# Building a minibinder against MraZ, one variant at a time

The most distinctive residue of this site is a phenylalanine in a loop of the target, a greasy aromatic ring with a glycine before it and an aspartate after it. The target is MraZ, a bacterial transcriptional regulator, and the binder is a 65-residue helical minibinder. All structures and binding effects described here are computed predictions; none has been measured.

Target, MraZ: MMSELSGRNTVSLDPKGRLAIPARFRMAFPADQQNDIILTRGFDPCITGYYSDSWQEFQKIFYGNELSREEMDLIEREFVGRKLESTFDKQGRVTLPPHLIKYAHLEGLSEVTVIGIRNRIEIWNPNVYDEIRAEKEQVIQGLRQKLRTS

Starting binder: GSPSSSERRAEALRKKREVIAILEALPPEERPAAYSRLVEENPELYLLTYEEKAQIFIRFPELMF

Computed backbone of the complex, before any changes:
Amino acid sequence: MMSELSGRNTVSLDPKGRLAIPARFRMAFPADQQNDIILTRGFDPCITGYYSDSWQEFQKIFYGNELSREEMDLIEREFVGRKLESTFDKQGRVTLPPHLIKYAHLEGLSEVTVIGIRNRIEIWNPNVYDEIRAEKEQVIQGLRQKLRTS
Amino acid sequence: GSPSSSERRAEALRKKREVIAILEALPPEERPAAYSRLVEENPELYLLTYEEKAQIFIRFPELMF
């Protein structure tokens, strides 16, 4: 089980935009889904990675609201030429698309932060990640004080 | 002084509505860049839950790709 916000991994990003996803994250994928990863923009300024089943679960967020399953499939199919899926190489590396590198502010970095969250991974600029973590820690500290005094 | 965690979260929810309104006013092709700027400029948005952030992407699916 991937952990949330604890035990971050510093991972090398090579000049070609390749990143070796830690084996423990890849091995947490279902056994028949460990060769590929679906990369998207995160809701925060990060890259989010999914295996097939977790991508399908993510798509269900859209299903039954404003878009039908068929409409979501059409949107996904429209982006087939952009290739949402990436295949790990023999060293467990994936090539990050340039538009995701730009979105997550990874240009020129040689190291990134990779975290696992339940059924997805996130790839972050380390400085941006530390800033967000500090923001969330302030909120958590306030909640802990409230609970101690009640 | 420093806002409480409740006040910071209430501000995050107000900002979510503001983000939606701004994106609705833009042509779809301009929305991804605008979203990136809005998230960078408004760090309180990081306090939204995963599901609350997903509501933005449900409304503007083009942000995902």

That phenylalanine is the target's F43. Around it lie three kinds of surface. Greasy residues (W55, F58, I61, F62, F79, L84) form one side. Loop residues D44, P45 and H105 lie near the middle. A helix carrying V128, E131, I132, E135, K136 and V139 supplies both charge and grease.

In the starting model, the binder's Y35, Y50, K53, A54 and F57 all touch F43. Its C-terminal M64 and F65 reach the greasy side, while R8, Y46 and L47 meet the charged helix. Each variant below is compared with the baseline, meaning the best design so far.

## S2→R/E44→P

Describe the change in predicted affinity when the baseline takes the swaps S2→R and E44→P together.

Prediction: affinity rises, a plain gain, and this variant becomes the baseline.

S2 is in the binder's N-terminal loop and E44 is in helix 3. Neither the old nor the new side chains hold a steady contact with the target. Elsewhere, the binder's S36 gains an H-bond to H105 and Y50 reaches I61, while M64 loses W55. Both swaps make the binder more positive, which may suit a target helix carrying E131 and E135. The two swaps can't be separated.

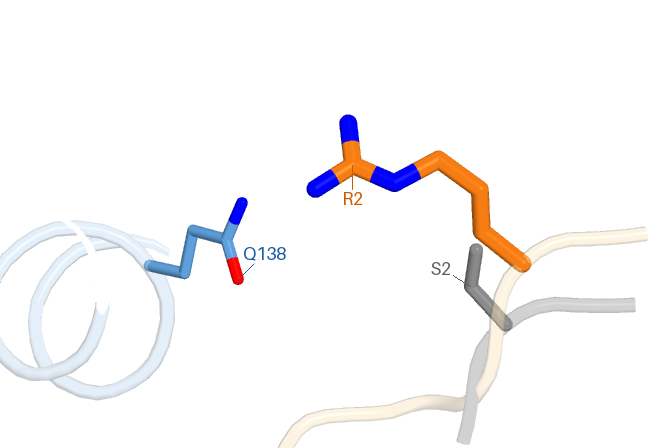
S2→R in close-up near the target's Q138, with the old side chain gray, the new one orange and the target's residues blue. The close-ups each come from a single predicted structure, whose polar contacts are dashed; the text goes by what most predictions agree on, which may be fewer bonds.

## L47→R/K53→P

Is the L47→R/K53→P variant harmful or helpful?

Prediction: harmful, apparently, and by a large margin; the baseline stays.

In the baseline, L47 on helix 3 lies against the target's E135 and V139. K53 on helix 4 touches F43 and forms a salt bridge with D44. With both swaps in place, the model finds no placement it trusts. Proline fits poorly inside a helix and has no charge to offer D44, a likely part of the trouble, though L47→R may contribute too.

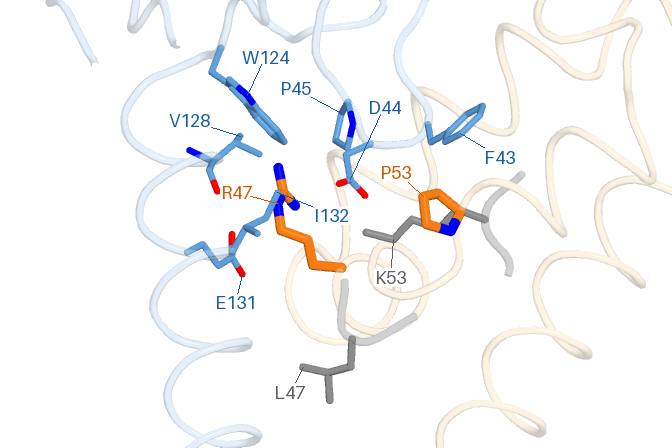
L47→R and K53→P, laid onto the earlier design's pose, with the target's F43, D44, P45, W124, V128, E131 and I132.

## Y46→L

I would appreciate it if you could let me know whether the Y46→L swap tends to improve or spoil binding to the target.

Prediction: it tends to spoil it, plainly but not drastically, so the baseline stays.

Y46, on helix 3, rests against the target's D44 and I132. Leucine could still suit I132, but it gives up both the ring and the polar hydroxyl. The variant yields no reliable pose, so the contacts can't say which loss matters.

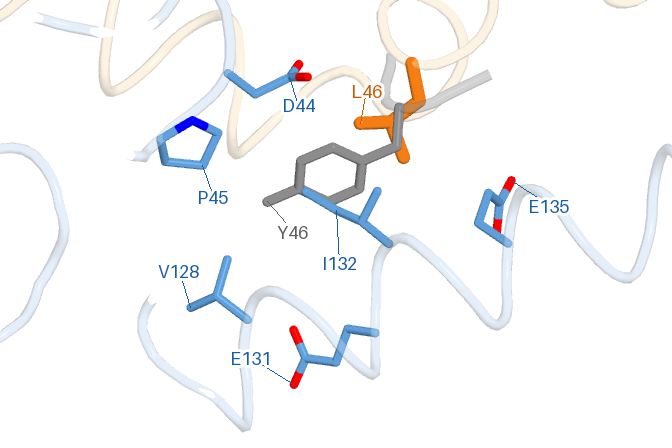
Y46→L in close-up, with the target's D44, P45, V128, E131, I132 and E135.

## L47→M/F65→A

Would swapping the baseline for the L47→M/F65→A variant improve our hit against the target?

Prediction: no, a setback of plain size; the baseline stays.

F65, at the binder's C-terminus, nestles among W55, E78, F79, R82 and L84, and its backbone H-bonds to R41 and H99. L47 again touches E135 and V139. No dependable pose comes back for the variant. Alanine is far too small to replace a phenylalanine ring among greasy neighbors, whereas leucine to methionine is a mild change. That points toward F65, but no variant here tests it alone.

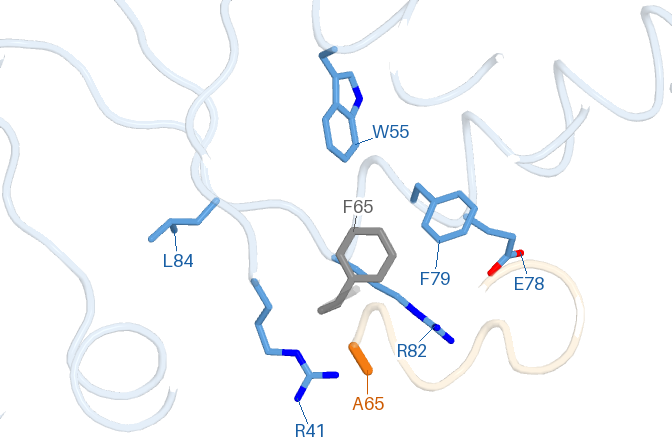
F65→A in close-up, with the target's R41, W55, E78, F79, R82 and L84.

## F57→W

Describe the change in predicted affinity when F57 becomes tryptophan.

Prediction: affinity holds steady, and the baseline stays.

F57, on helix 4, covers the target's G42 and F43. The larger W57 keeps both and adds R41 and F62. Meanwhile P32 loses R41, and S36 loses both Y103 and H105. The wider aromatic surface may simply be paying for contacts given up elsewhere.

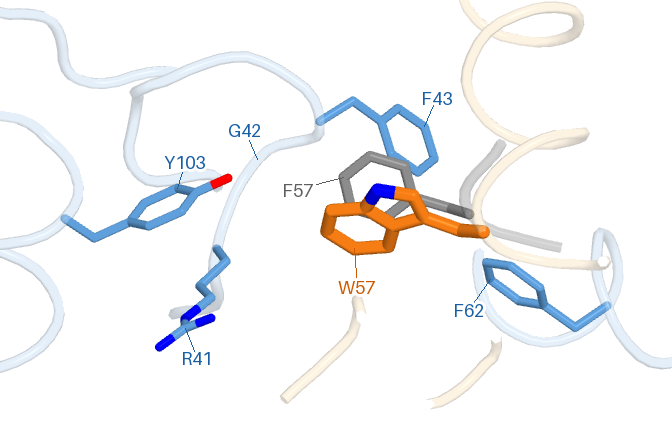
F57→W in close-up, with the target's R41, G42, F43, F62 and Y103.

## Y46→N

Is Y46→N harmful or helpful?

Prediction: neither, apparently; the baseline stays.

Asparagine keeps the contact with the target's I132 but lets go of D44. P32 also loses R41, and S36 loses Y103 and H105. Since this small polar residue does about as well as tyrosine while leucine does worse, position 46 seems to need some polarity more than it needs a ring.

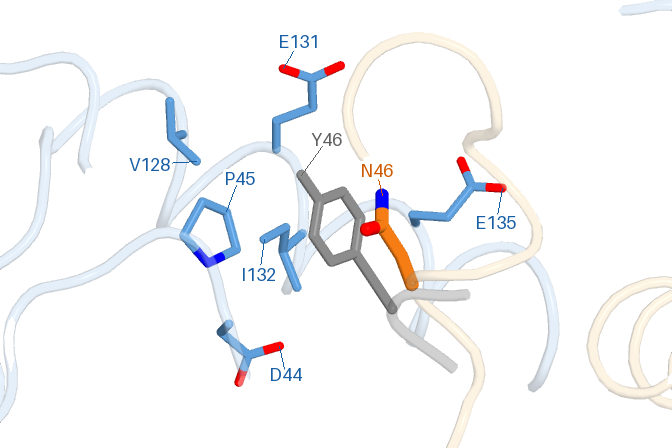
Y46→N in close-up, with the target's D44, P45, V128, E131, I132 and E135.

## V39→I

I'd like to know whether the V39→I swap tends to improve or spoil binding to the target.

Prediction: it seems to do neither, so the baseline stays.

V39, on helix 2, sits against the target's P45, and so does I39. The two side chains are alike in character and differ by one carbon, which fits a flat result. The only recorded loss is the H-bond from S36 to H105.

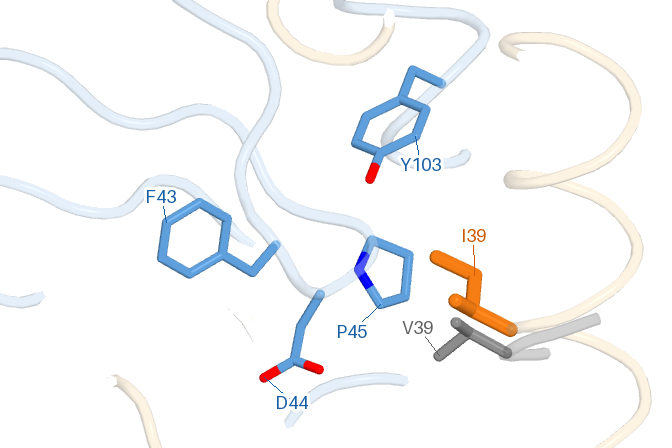
V39→I in close-up, with the target's F43, D44, P45 and Y103.

## A54→E/M64→Y

Would the A54→E/M64→Y variant be a better hit than the baseline?

Prediction: no, it's a lateral change, and the baseline stays.

A54, on helix 4, touches F43; E54 touches F43 and F58. M64, in the C-terminal loop, meets F58 and F62; Y64 keeps them, adds F43 and preserves the backbone pairing with R41. Against that, P32 loses R41, S36 loses H105 and Y50 loses I61. An aromatic ring is at home among phenylalanines, but one swap could be masking the other.

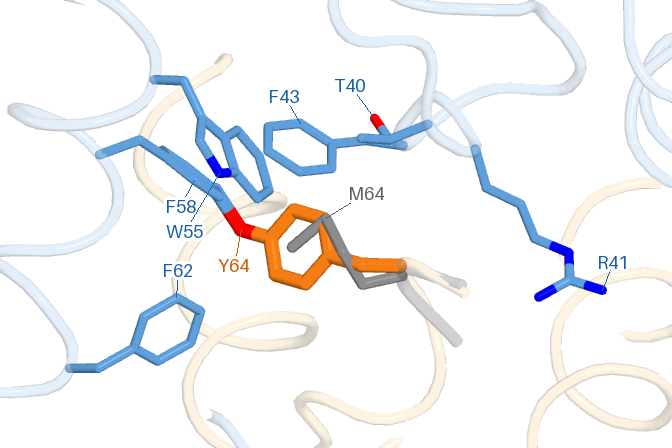
M64→Y in close-up, with the target's T40, R41, F43, W55, F58 and F62.

## P3→K/L47→K

Describe the change in predicted affinity when P3 and L47 both become lysine.

Prediction: affinity rises, a plain gain, and this variant becomes the baseline.

Position 3, in the N-terminal loop, has no steady contact before or after. At 47, leucine's greasy contact with E135 and V139 gives way to a salt bridge between K47 and E135. R8 loses its own salt bridge with E135, so one partner replaces another. A54 gains F62 and M64 gains F43, while Y50 loses I61. Extra positive charge near an acidic residue may help, but the credit can't be divided between the two lysines.

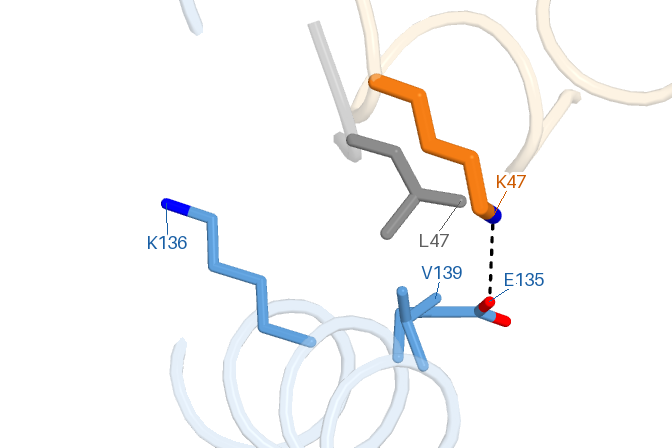
L47→K in close-up, with the target's E135, K136 and V139.

## E62→N

Is E62→N harmful or helpful?

Prediction: harmful, apparently, and severely so; the baseline stays.

E62 lies in the C-terminal loop, where its backbone H-bonds to the target's R41. A side-chain swap need not remove that bond, yet the model no longer commits to a pose. The contacts don't explain so large a drop.

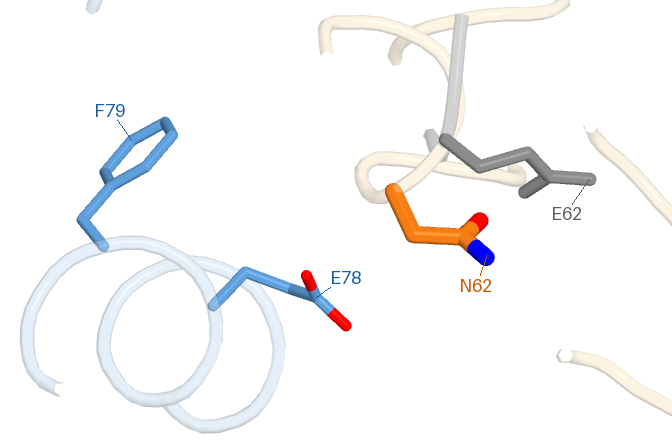
E62→N in close-up, with the target's E78 and F79.

## E40→R

Please let me know whether the E40→R swap tends to improve or spoil binding to the target.

Prediction: it tends to improve it, by a plain margin, and R40 joins the baseline.

E40, on helix 2, H-bonds to the target's H105 and touches little else. R40 gives up that H-bond but lies against P45, H105 and V128. The likely reason is charge: a positive side chain should suit this area, which includes the acidic E131, better than a negative one.

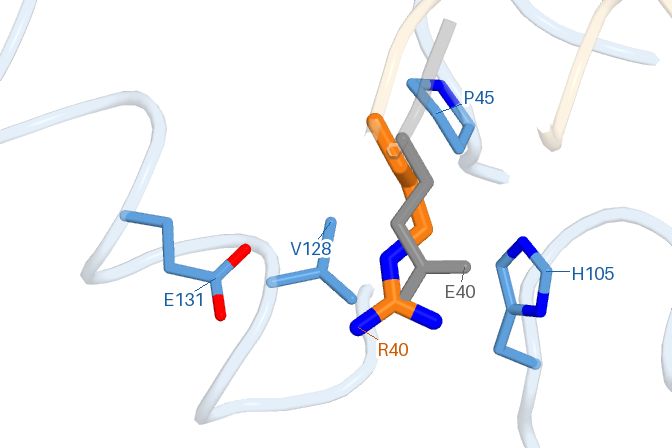
E40→R in close-up, with the target's P45, H105, V128 and E131.

## R40→G/Y50→F

Would swapping the baseline for the R40→G/Y50→F variant improve our hit against the target?

Prediction: no, a setback, and a large one; the baseline stays.

Glycine has no side chain, so the contacts with P45 and V128 vanish, leaving a backbone H-bond to H105. F50, on helix 4, still meets F43 without tyrosine's hydroxyl. V39 also loses P45 and Y46 loses I132, though N42 gains an H-bond to E131. The missing arginine is a plausible cause, but Y50→F can't be cleared.

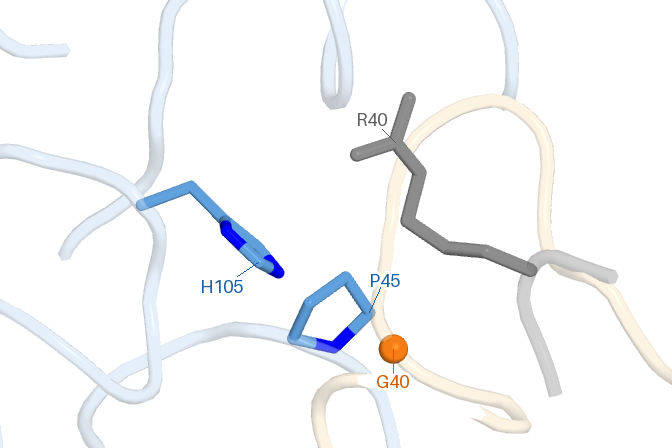
R40→G, with the old binder laid onto the new pose, beside the target's P45 and H105.

## E62→N, on the R40 baseline

Describe the change in predicted affinity when E62→N is made again, now with R40 present.

Prediction: affinity holds steady, and the baseline stays.

This time the pose is clear. The backbone H-bond to R41 survives, and N62 also touches F79. That fits a position whose backbone does the main work. Why the same swap fared so badly before R40 was present remains unexplained, so either result deserves caution.

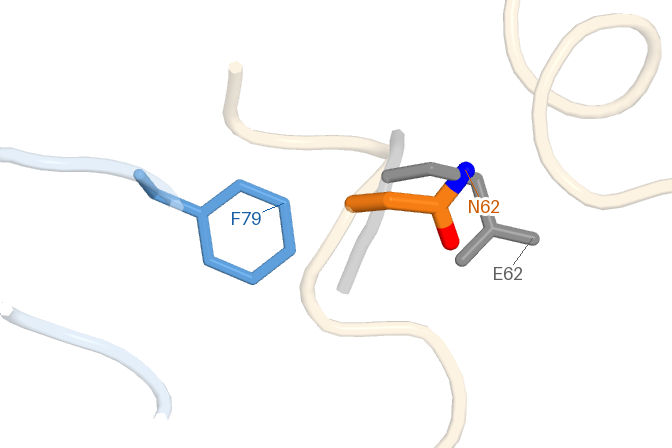
E62→N in close-up, with the target's F79.

## M64→E

Is M64→E harmful or helpful?

Prediction: harmful, apparently, by a large margin; the baseline stays.

M64 lies among T40, F43, F58 and F62, and its backbone pairs with R41. The glutamate variant has no convincing pose. A negative charge is poorly suited to a pocket lined with phenylalanines, the probable reason for the drop.

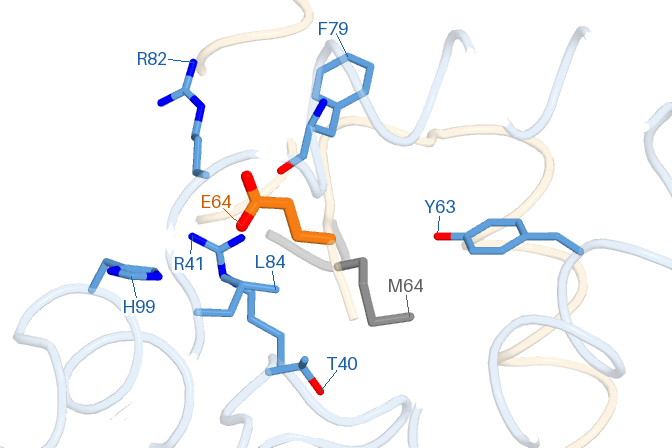
M64→E, laid onto the earlier design's pose, with the target's T40, R41, Y63, F79, R82, L84 and H99.

## Y35→K

Does the Y35→K swap tend to improve or spoil binding to the target?

Prediction: it tends to spoil it, and badly, so the baseline stays.

Y35, on helix 2, lies against F43 and Y103, and its side chain H-bonds to the backbone of F43. With lysine there, the modelled complex loses its definition. Lysine is polar too, but it has no aromatic ring to set against F43 and Y103, which probably matters here.

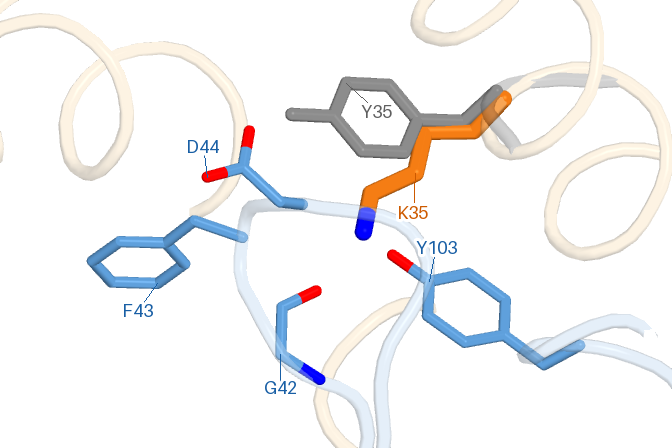
Y35→K, laid onto the earlier design's pose, with the target's G42, F43, D44 and Y103.

## K47→L

Would the K47→L variant be a better hit than the baseline?

Prediction: yes, an improvement of plain size, and L47 returns to the baseline.

K47 forms a salt bridge with E135 and touches V139. L47 drops the salt bridge but lies against E135, K136 and V139. R8 regains its salt bridge with E135 and its H-bond to Q138, and R40 now forms a salt bridge with E131. Leucine suits V139 and avoids placing a second positive charge beside K136, which may be why it does better here.

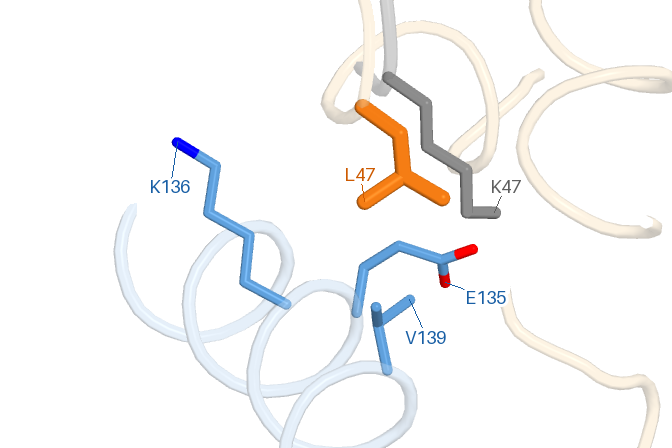
K47→L in close-up, with the target's E135, K136 and V139.

## R40→Y

Describe the change in predicted affinity when R40 becomes tyrosine.

Prediction: affinity falls, a plain loss, and the baseline stays.

Y40 still touches H105 and V128, but the salt bridge with E131 is gone. R8 also loses E135 and Q138, and L47 loses E135. Tyrosine fills space without carrying a charge, so the lost pairing with E131 is the likeliest reason.

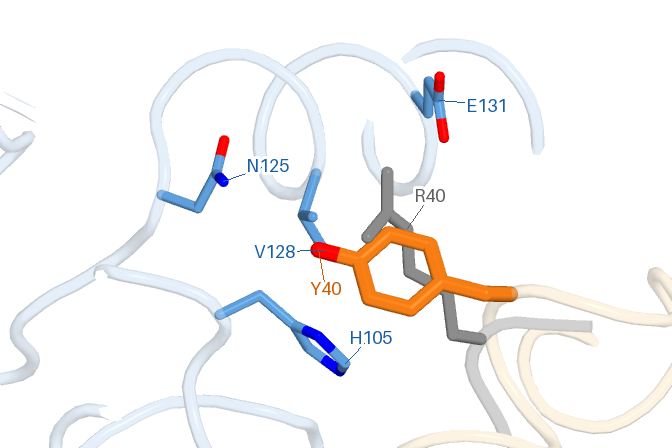
R40→Y in close-up, with the target's H105, N125, V128 and E131.

## The best design

The best design is the K47→L variant. It differs from the starting binder by S2→R, P3→K, E40→R and E44→P, with leucine back at 47, and its predicted affinity is far better than the start's.

Best binder: GRKSSSERRAEALRKKREVIAILEALPPEERPAAYSRLVRENPPLYLLTYEEKAQIFIRFPELMF

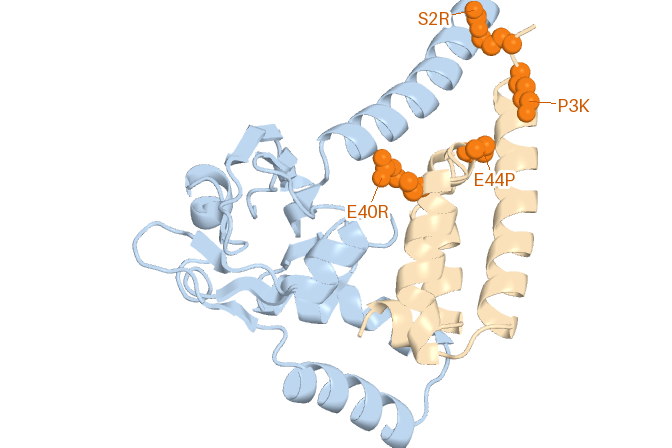
The whole complex, with the target pale blue, the binder pale orange and the side chains that differ from the start shown as orange spheres.

## What this target wants from a binder

The predictions favor an aromatic grip on F43. Y35 is the clearest case, since lysine there is heavily penalized. At 57, phenylalanine and tryptophan serve about equally well. Y50 also touches F43, but its hydroxyl was tested only alongside the loss of R40.

Position 40 wants a long, positive side chain near H105, V128 and E131. Arginine beats glutamate and tyrosine there; glycine fails too, though in a double variant. At 47, leucine beats lysine on the R40 baseline, leaving R8 to pair with E135. Lysine at 47 came with a gain earlier, but so did P3→K, so its own effect is uncertain.

The C-terminal end should stay greasy. M64 shouldn't become glutamate, while tyrosine appears tolerable. F65 is probably worth keeping large, though its loss was tested only together with L47→M. Position 46 accepts tyrosine or asparagine but not leucine, and 39 takes valine or isoleucine. K53 pairs with D44, and proline is a poor bet there. Position 62 gave conflicting answers, so glutamate is the cautious choice.

Finally, S2→R, E44→P and P3→K have no steady contacts that explain their part in the gains. They are best kept as companions of a good interface, not copied as rules.